# Substitutions in a minibinder against a RelE/ParE family toxin

The starting design is a 64-residue, three-helix minibinder that lies across the strands and loops of a bacterial RelE/ParE family toxin from a type II toxin-antitoxin system.

Target sequence: MTAKPYRIEWRPMAREDLRAILRYIGKDNPAGAKSFGKELREKTKTLARHPELGRHGRPGLPEWLRELIVHPNYIVFYRVLAQARTVEILRVKHAAQKTP

Starting design: MKVEFTKEELIDLMIDVVRAKREVGPERDPEFYARLERIAAKLGRAYNALPPTEEEREARRAAQ

Structure prediction before any mutation:
């Protein structure tokens, strides 16, 4: 069964998160930054057809808050607006609290 | 005046709680982990108490 693809929308803060991460990695590893950007784009594009991929349902948190692991140490936080058929990318953060 | 959070700020706080829970883990520090769960519940309730955003209103139109 082929579902209609969801539209991917990036919040301004998520775009800024990505920019900061690419600068951070790119200082010492320009090829790694390029590879990360490509992997992130591919993973978030996959959400258009498979919005359910990311973990959700943590106790206490809203059911709509989802997490998708990208490049072992980074997490894409997103939500699915099913009636609008939109995946909204909320933030992109390193799993550790201290880094971008 | 009281301190109030926007829905955007609450999302950021909830995300930070998720990251803290991932770092701590329920086995290493179960009391702190449980406190993080209670904080998450308070943040989720605060989020649900605020008016819907424009995006949330658009999603709700089909359900009303």
């Amino acid at each position: 069964m082929t579902a209609k693809p969801y539209r991917i929308e990036w919040r301004p803060m998520a775009r800024e998160d990505l920019r900061a991460i690419l600068r951070y990695i790119g200082k010492d590893n320009p090829a790694g930054a390029k590879s990360f950007g490509k992997e992130l784009r591919e993973k978030t594009k996959t959400l258009a057809r498979h919005p359910e991929l990311g973990r959700h349902g943590r106790p206490g948190l809203p059911e709509w808050l989802r997490e998708l692991i990208v490049h072992p140490n980074y997490i894409v936080f997103y939500r699915v607006l099913a009636q609008a058929r939109t995946v909204e990318i909320l933030r992109v953060k390193h799993a550790a609290q201290k880094t971008p | 005046m009281k301190v109030e959070f926007t829905k955007e700020e609450l999302i950021d706080l909830m995300i930070d709680v998720v990251r803290a829970k991932r770092e701590v883990g329920p086995e290493r520090d179960p009391e702190f982990y449980a406190r993080l769960e209670r904080i998450a519940a308070k943040l989720g309730r605060a989020y649900n108490a605020l008016p819907p955003t424009e995006e949330e209103r658009e999603a709700r139109r089909a359900a009303q």

Helix 1 supplies most of the interface. Its Ile11, Met14, Ile15 and Val18 cover a hydrophobic patch that includes target Leu61, Trp64 and Phe77, while its Glu8 and Asp12 pair with target Arg11 and Arg91. Helices 2 and 3 both reach target Arg79.

All structures here are predicted, and each effect on binding is a computed judgment of the modelled interface, not a measurement.

## V18Y

Binder Val18, in helix 1, rests against target Arg58, Leu61, Glu67 and Phe77. What happens when it becomes tyrosine?

Result: The substitution is computed to be favorable, and this mutant becomes the incumbent, the design on which further substitutions are made. Tyr18 keeps those neighbors and adds hydrogen bonds to target Arg58 and Glu67. A ring tipped with a hydroxyl probably suits this partly hydrophobic, partly charged site.

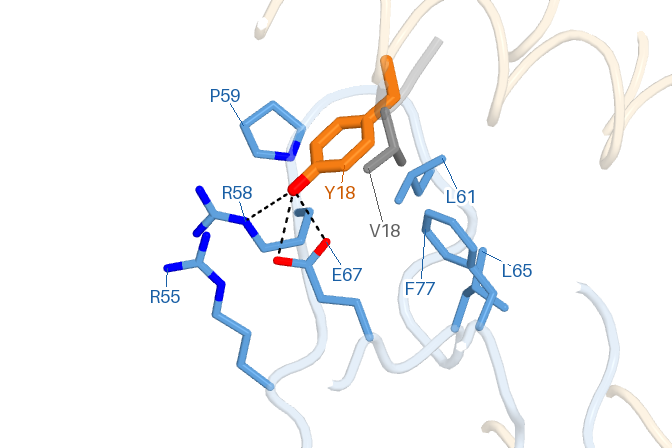
V18Y, with the old side chain gray, the new one orange and target residues, including Arg58, Glu67 and Phe77, blue. These views use one predicted model apiece and draw its polar contacts as dashes; only those that persist from model to model count as bonds in the text.

## E56R and A59K

In binder helix 3, Glu56 touches target Trp64, and Ala59 touches target Trp64 and Arg79. How do positive charges fare here?

Result: The pair is computed to be strongly unfavorable and is dropped. Neither new side chain holds a steady contact, and binder Glu55 leaves target Arg79 and Leu81. Repulsion from Arg79, or crowding where alanine sat, may be responsible.

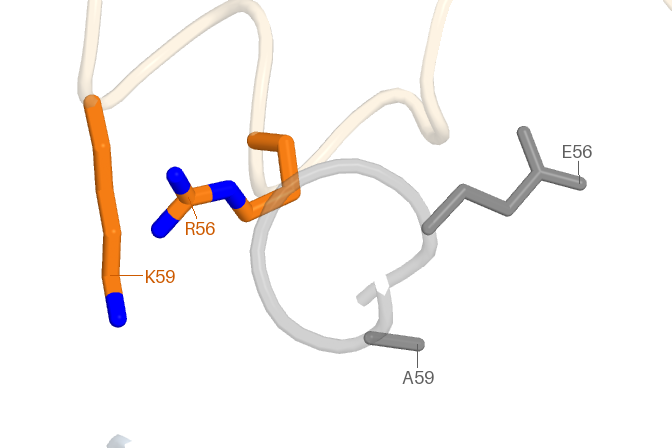
A59K and E56R, with the old binder laid onto the new pose and no target residue near enough to draw.

## E56D and E58S

Binder Glu56 lies against target Trp64, while binder Glu58 touches target Leu81 and Gln83 and hydrogen-bonds to the backbone from Ala82 to Ala84. Does shortening both matter?

Result: The change is computed to be about neutral, so the incumbent stays. Asp56 only grazes target Trp64, but Ser58 still reaches target Leu81 and the backbone of Ala82 and Gln83, which may be enough to hold that loop.

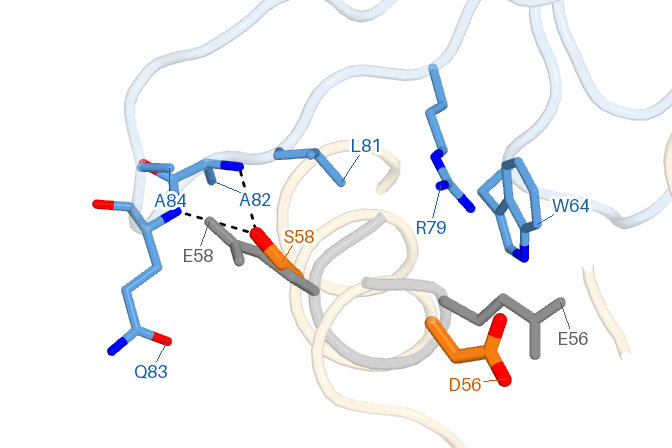
E58S and E56D beside target Trp64, Arg79 and Leu81 through Ala84.

## I15A

Binder Ile15 sits midway along helix 1, against target Leu65, Phe77 and Arg91. What does alanine do in its place?

Result: This mutant is computed to be strongly unfavorable and is set aside. The binder can no longer be placed with confidence, so its contacts cannot be read. Isoleucine likely fills a central hydrophobic space that a methyl group leaves empty.

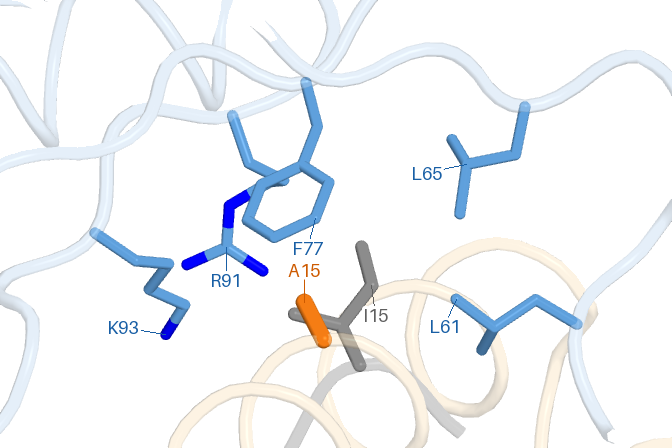
I15A among target Leu61, Leu65, Phe77 and Arg91.

## I11E, I15L and Y47F

Binder Ile11 touches target Trp64, Ile15 meets target Leu65, Phe77 and Arg91, and Tyr47 in helix 2 touches target Pro62 and hydrogen-bonds to Trp64. What follows from changing all three?

Result: Together they are computed to be highly unfavorable, and none is kept. Glu11 trades target Trp64 for a salt bridge with target Arg11. Leu15 and Phe47 retain their packing, though the hydroxyl's hydrogen bond goes. Lost hydrophobic cover at binder position 11 is a plausible cause, but it is not isolated.

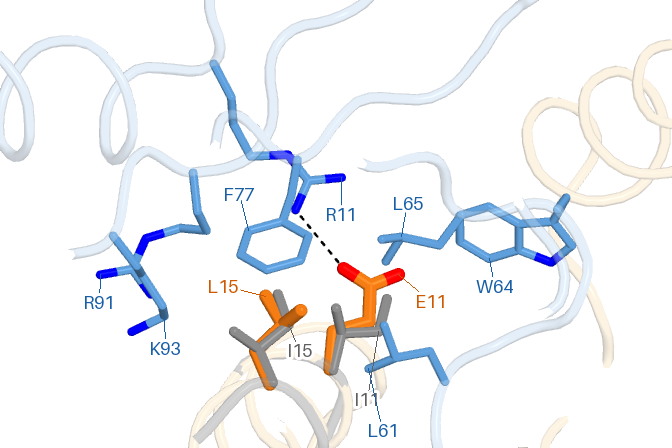
I15L and I11E with target Arg11, Trp64, Leu65 and Phe77.

## E8D and R19L

Binder Glu8 pairs with target Arg11. Binder Arg19 lies against the similarly charged target Lys93 and hydrogen-bonds to the backbone of His94. How do aspartate and leucine compare?

Result: The mutant is computed to be favorable and becomes the incumbent. Leu19 settles against target Phe77 and Lys93. Asp8 hardly reaches target Arg11, which now pairs with binder Asp12. Relief of repulsion near Lys93 may explain the gain, although neither substitution is tested alone.

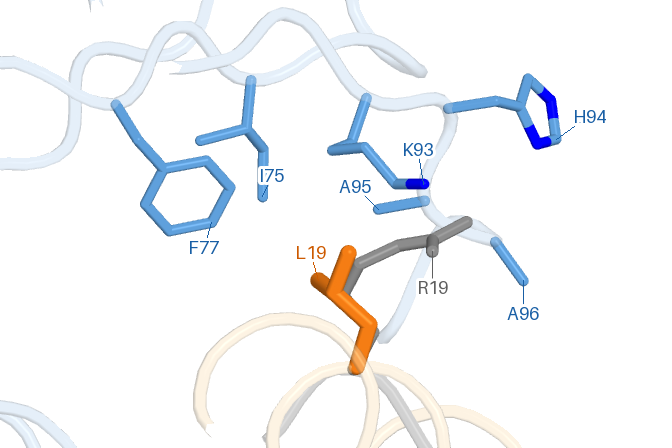
R19L near target Phe77, Lys93 and His94.

## E55L and A63E

In binder helix 3, Glu55 rests on target Arg79 and Leu81, and Ala63 on target Trp64. What if one acid is removed and another added?

Result: The exchange is computed to be strongly unfavorable, leaving the incumbent in place. Leu55 retains only target Leu81, Glu63 meets target Gln83 instead of Trp64, and binder Glu58 loses part of its hold on the loop. Helix 3 seems to sit less well.

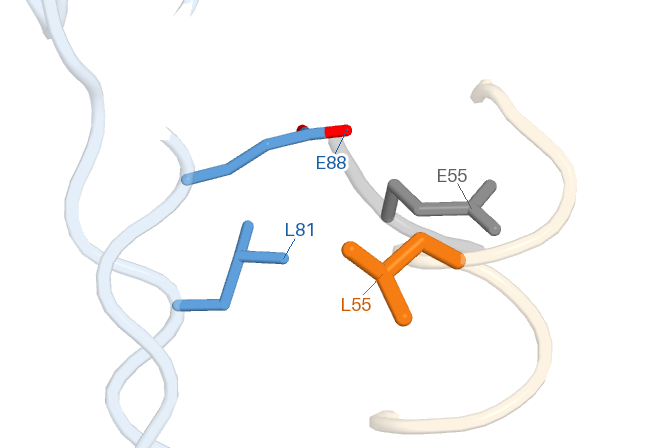
E55L near target Leu81 and Glu88, with the old binder laid onto the new pose.

## Y18Q and E56L

Binder Tyr18 hydrogen-bonds to target Arg58 and Glu67 and covers Leu61 and Phe77, while binder Glu56 touches target Trp64. What do glutamine and leucine bring?

Result: This pair is computed to be highly unfavorable and is not kept. The binder shifts, and its Tyr47 loses target Pro62. Gln18 still bonds to target Glu67 but misses Arg58, and Leu56 finds no lasting partner. Losing either the ring or the acid could contribute.

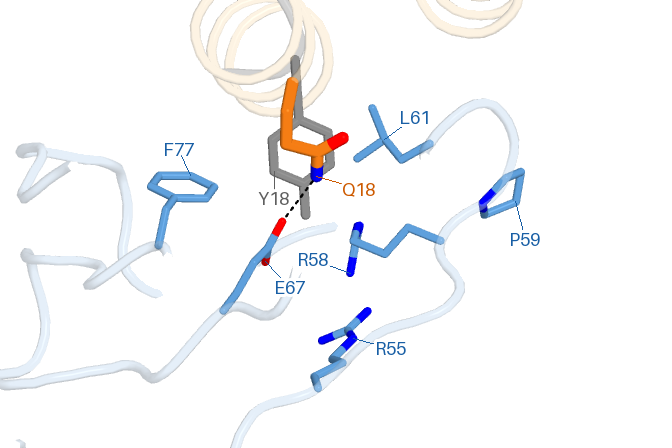
Y18Q with target Arg58, Leu61, Glu67 and Phe77.

## M14T

From helix 1, binder Met14 spans target Leu61 and Pro62. How does threonine fare against this loop?

Result: It is computed to be unfavorable, so methionine stays. Thr14 reaches only target Leu61, and binder Tyr47 loses its contacts with target Pro62 and Trp64. The short, branched side chain probably cannot fill the space between the helices and the loop.

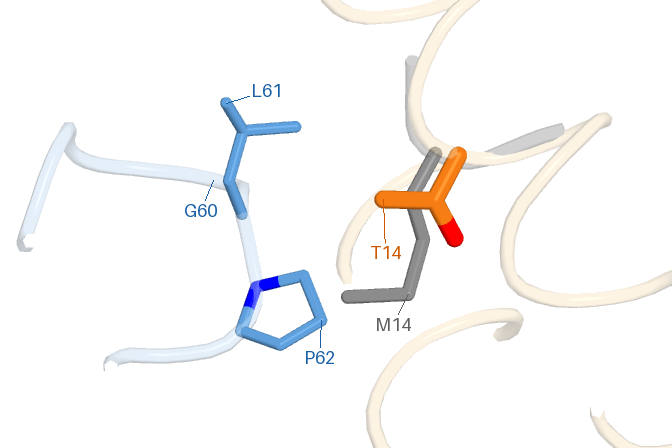
M14T beside target Gly60, Leu61 and Pro62.

## I11M, L19A and E56D

Binder Ile11 and Glu56 both touch target Trp64, and binder Leu19 touches target Phe77 and Lys93. What comes of lengthening position 11 while shortening the others?

Result: The combination is computed to be favorable, and all three pass into the incumbent. Met11 reaches target Trp64, Leu65 and Leu90, Ala19 keeps target Lys93, and Asp56 makes only glancing contact. Binder Asp16 gains a salt bridge to target Arg91. Flexible methionine may fill the hydrophobic patch better, though its share cannot be separated.

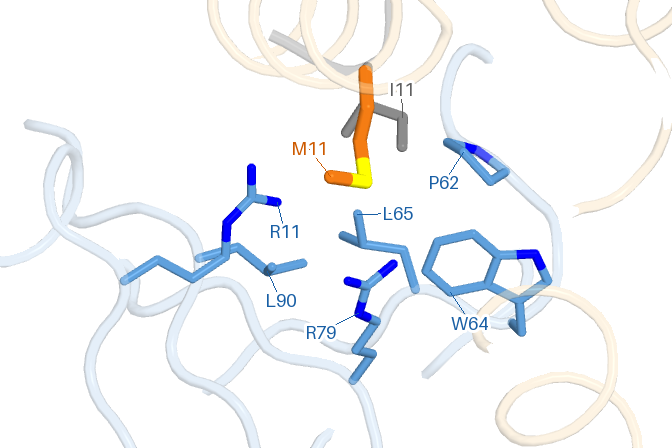
I11M among target Trp64, Leu65 and Leu90.

## D8E, D16A and R57E

In this incumbent, Asp8 pairs with target Arg11, Asp16 pairs with target Arg91 and Lys93, and Arg57 has no regular target partner. How does this rearrangement of charges play out?

Result: It is computed to be strongly unfavorable and is discarded. Glu8 keeps its salt bridge, while Ala16 and Glu57 make no steady contact. Losing the bridges from binder Asp16 is the likeliest cause, though the charge reversal may also matter.

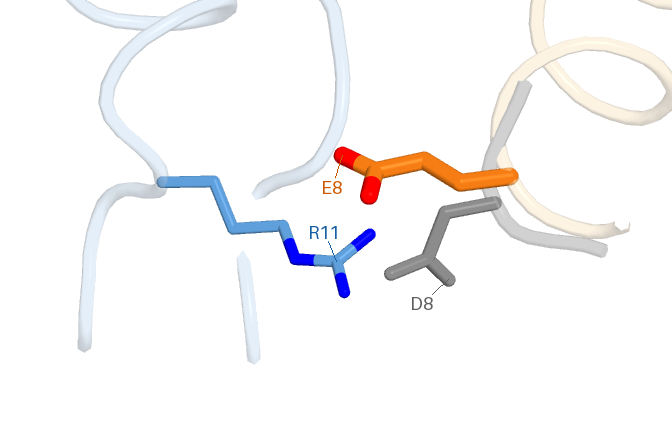
D8E beside target Arg11.

## M11V, D12W and Y47V

Binder Met11 covers target Trp64, Leu65 and Leu90, Asp12 forms a salt bridge and a backbone hydrogen bond with target Arg91, and Tyr47 touches target Pro62. What happens when their bulk is redistributed?

Result: The mutant is computed to be highly unfavorable, and the incumbent stands. Val11 loses target Leu65 and Leu90, and Val47 has no stable contact. Trp12 lies on target Met13 and Arg91, but the salt bridges from binder positions 8 and 12 disappear. Both thinner packing and lost charge pairing may contribute.

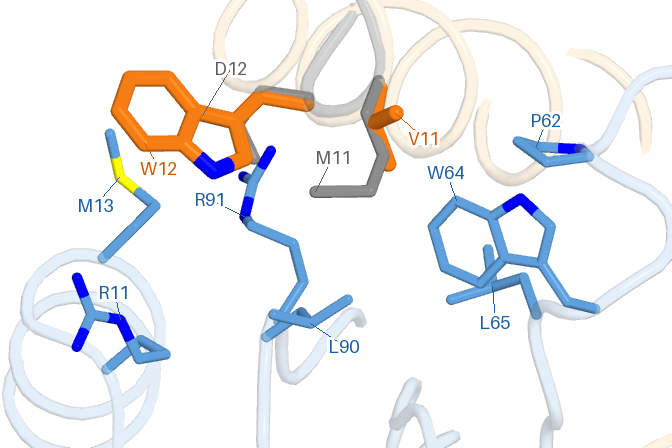
M11V and D12W with target Met13, Trp64, Leu90 and Arg91.

## Y18M and E54W

Binder Tyr18 hydrogen-bonds to target Arg58 and Glu67, whereas binder Glu54 only brushes target Gln83. How do more hydrophobic residues compare?

Result: They are computed to be unfavorable and are not carried forward. Met18 still lies against target Arg58, Leu61 and Phe77 but lacks tyrosine's hydrogen bonds. The contact of Trp54 with target Ala84 apparently does not compensate.

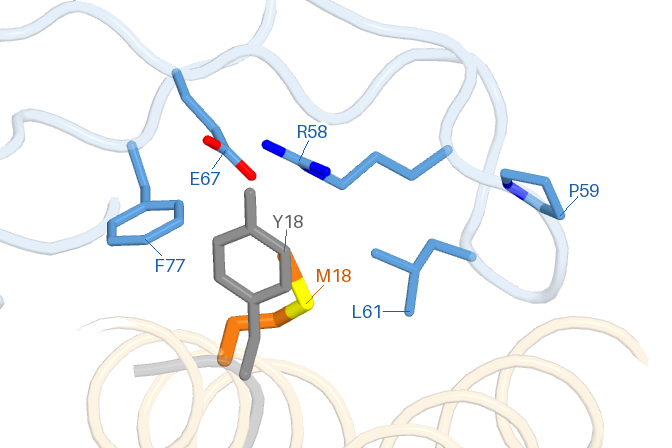
Y18M among target Arg58, Leu61, Glu67 and Phe77.

## M11R, E23K and A59E

Binder Met11 lies on target Trp64, Leu65 and Leu90, Glu23 bonds to target His94 and touches Ala96, and Ala59 meets target Trp64 and Arg79. What do new charges do here?

Result: The trio is computed to be strongly unfavorable and is dropped. Binder Arg11 loses target Leu65 and approaches the target's own Arg11. Lys23 loses the bond to target His94, and Glu59 leaves target Arg79. Repulsion between the arginines is one plausible cause among several.

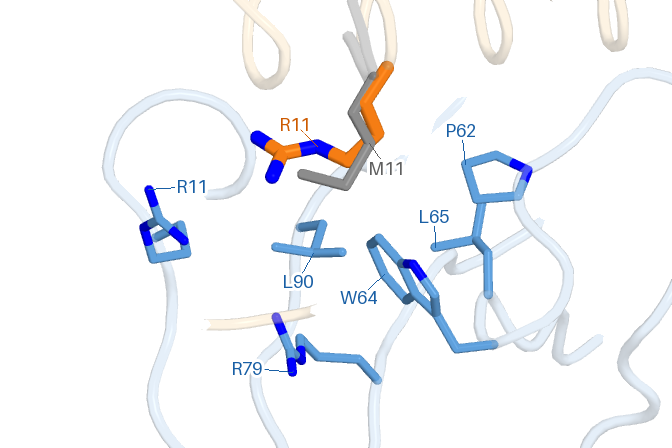
M11R near target Arg11, Trp64, Leu65 and Leu90.

## D8S, D12L and D16P

Binder Asp8, Asp12 and Asp16 form an acidic stripe facing target Arg11, Arg91 and Lys93. What is the effect of uncharged replacements?

Result: The effect is computed to be highly unfavorable, so the aspartates remain. Leu12 rests on target Met13 and Arg91, but Ser8 and Pro16 make little contact. The missing salt bridges probably matter, and proline may also distort helix 1.

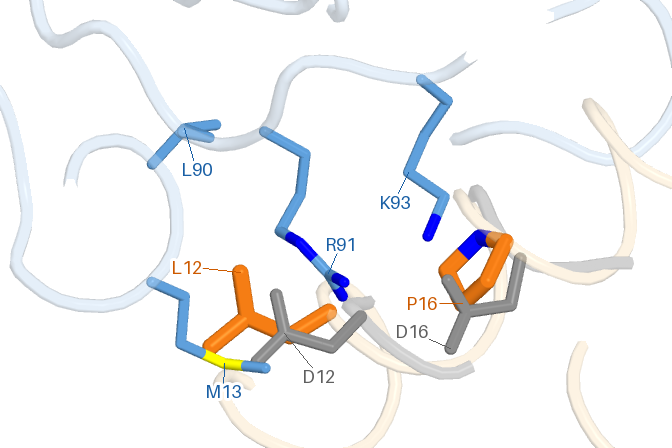
D12L and D16P with target Met13, Arg91 and Lys93.

## D12Q, D16E and E58A

Binder Asp12 pairs with target Arg91, and Asp16 with target Arg91 and Lys93. Binder Glu58 holds target Leu81 and the backbone of Gln83 and Ala84. How does this set fare?

Result: It is computed to be unfavorable, and the incumbent is unchanged. Gln12 hydrogen-bonds to target Arg91 and Glu16 preserves its bridges, but Ala58 lets go of the loop, and binder Ala62 and Ala63 lose contacts too. A loosened helix 3 may be the main cost.

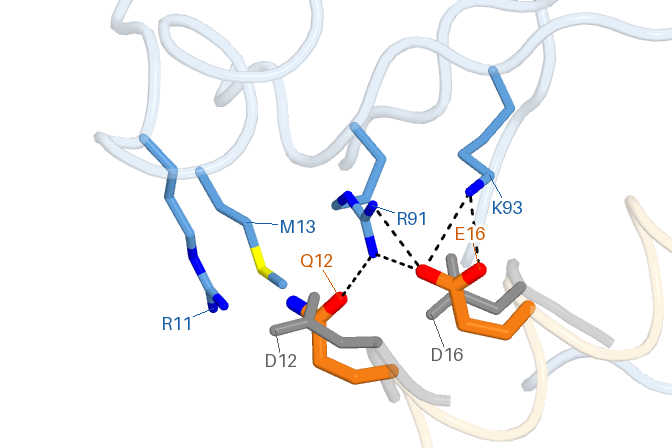
D12Q and D16E near target Arg11, Arg91 and Lys93.

## D8E and D12N

Binder Asp8 and Asp12 form salt bridges with target Arg11 and Arg91, respectively. What if the first grows longer and the second becomes an amide?

Result: The mutant is computed to be roughly neutral and does not replace the incumbent. Glu8 keeps its bridge. Asn12 loses its own but retains the backbone hydrogen bond to target Arg91 and touches target Met13, suggesting that this position can do without a charge.

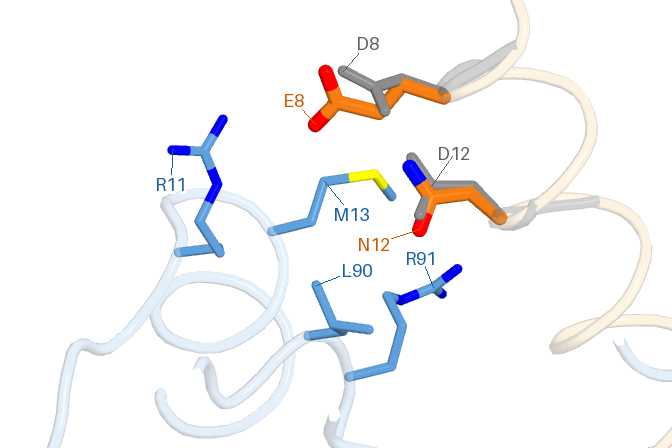
D12N and D8E with target Arg11, Met13 and Arg91.

## E8D, I11M, V18Y, R19A and E56D together

The best design overall is the incumbent formed by I11M, L19A and E56D, which also inherits V18Y and E8D. It is computed to be far more favorable than the start, and its interface is predicted with confidence.

Final design: MKVEFTKDELMDLMIDVYAAKREVGPERDPEFYARLERIAAKLGRAYNALPPTEEDREARRAAQ

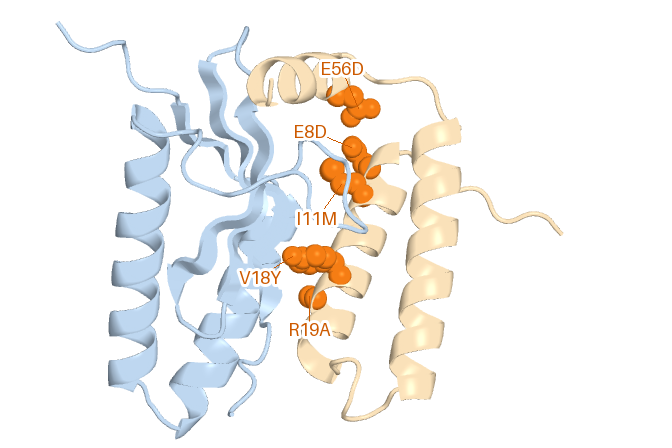
The final complex, with the target pale blue, the binder pale orange and side chains that differ from the start as orange spheres.

## What does this target want from a binder?

The predictions favor a helix that lays substantial hydrophobic side chains over target Leu61, Trp64, Leu65 and Phe77. Single substitutions give the clearest support: binder Ile15 for bulk, Met14 for reach, and Tyr18 for packing combined with hydrogen bonds to target Arg58 and Glu67.

Combined substitutions suggest methionine at binder position 11, an uncharged residue at 19, and an acid at 16 facing target Arg91 and Lys93. Position 8 accepts either acid, and position 12 appears to tolerate asparagine. Beyond helix 1, the favored designs keep Tyr47, acids at 55 and 56, a hydrogen-bonding side chain at 58, and alanines at 59 and 63.

The predictions disfavor shrinking binder positions 14 and 15. With less certainty, they also argue against charges at 11, 59 or 63, replacing Tyr18, stripping the acidic stripe, and placing proline within helix 1.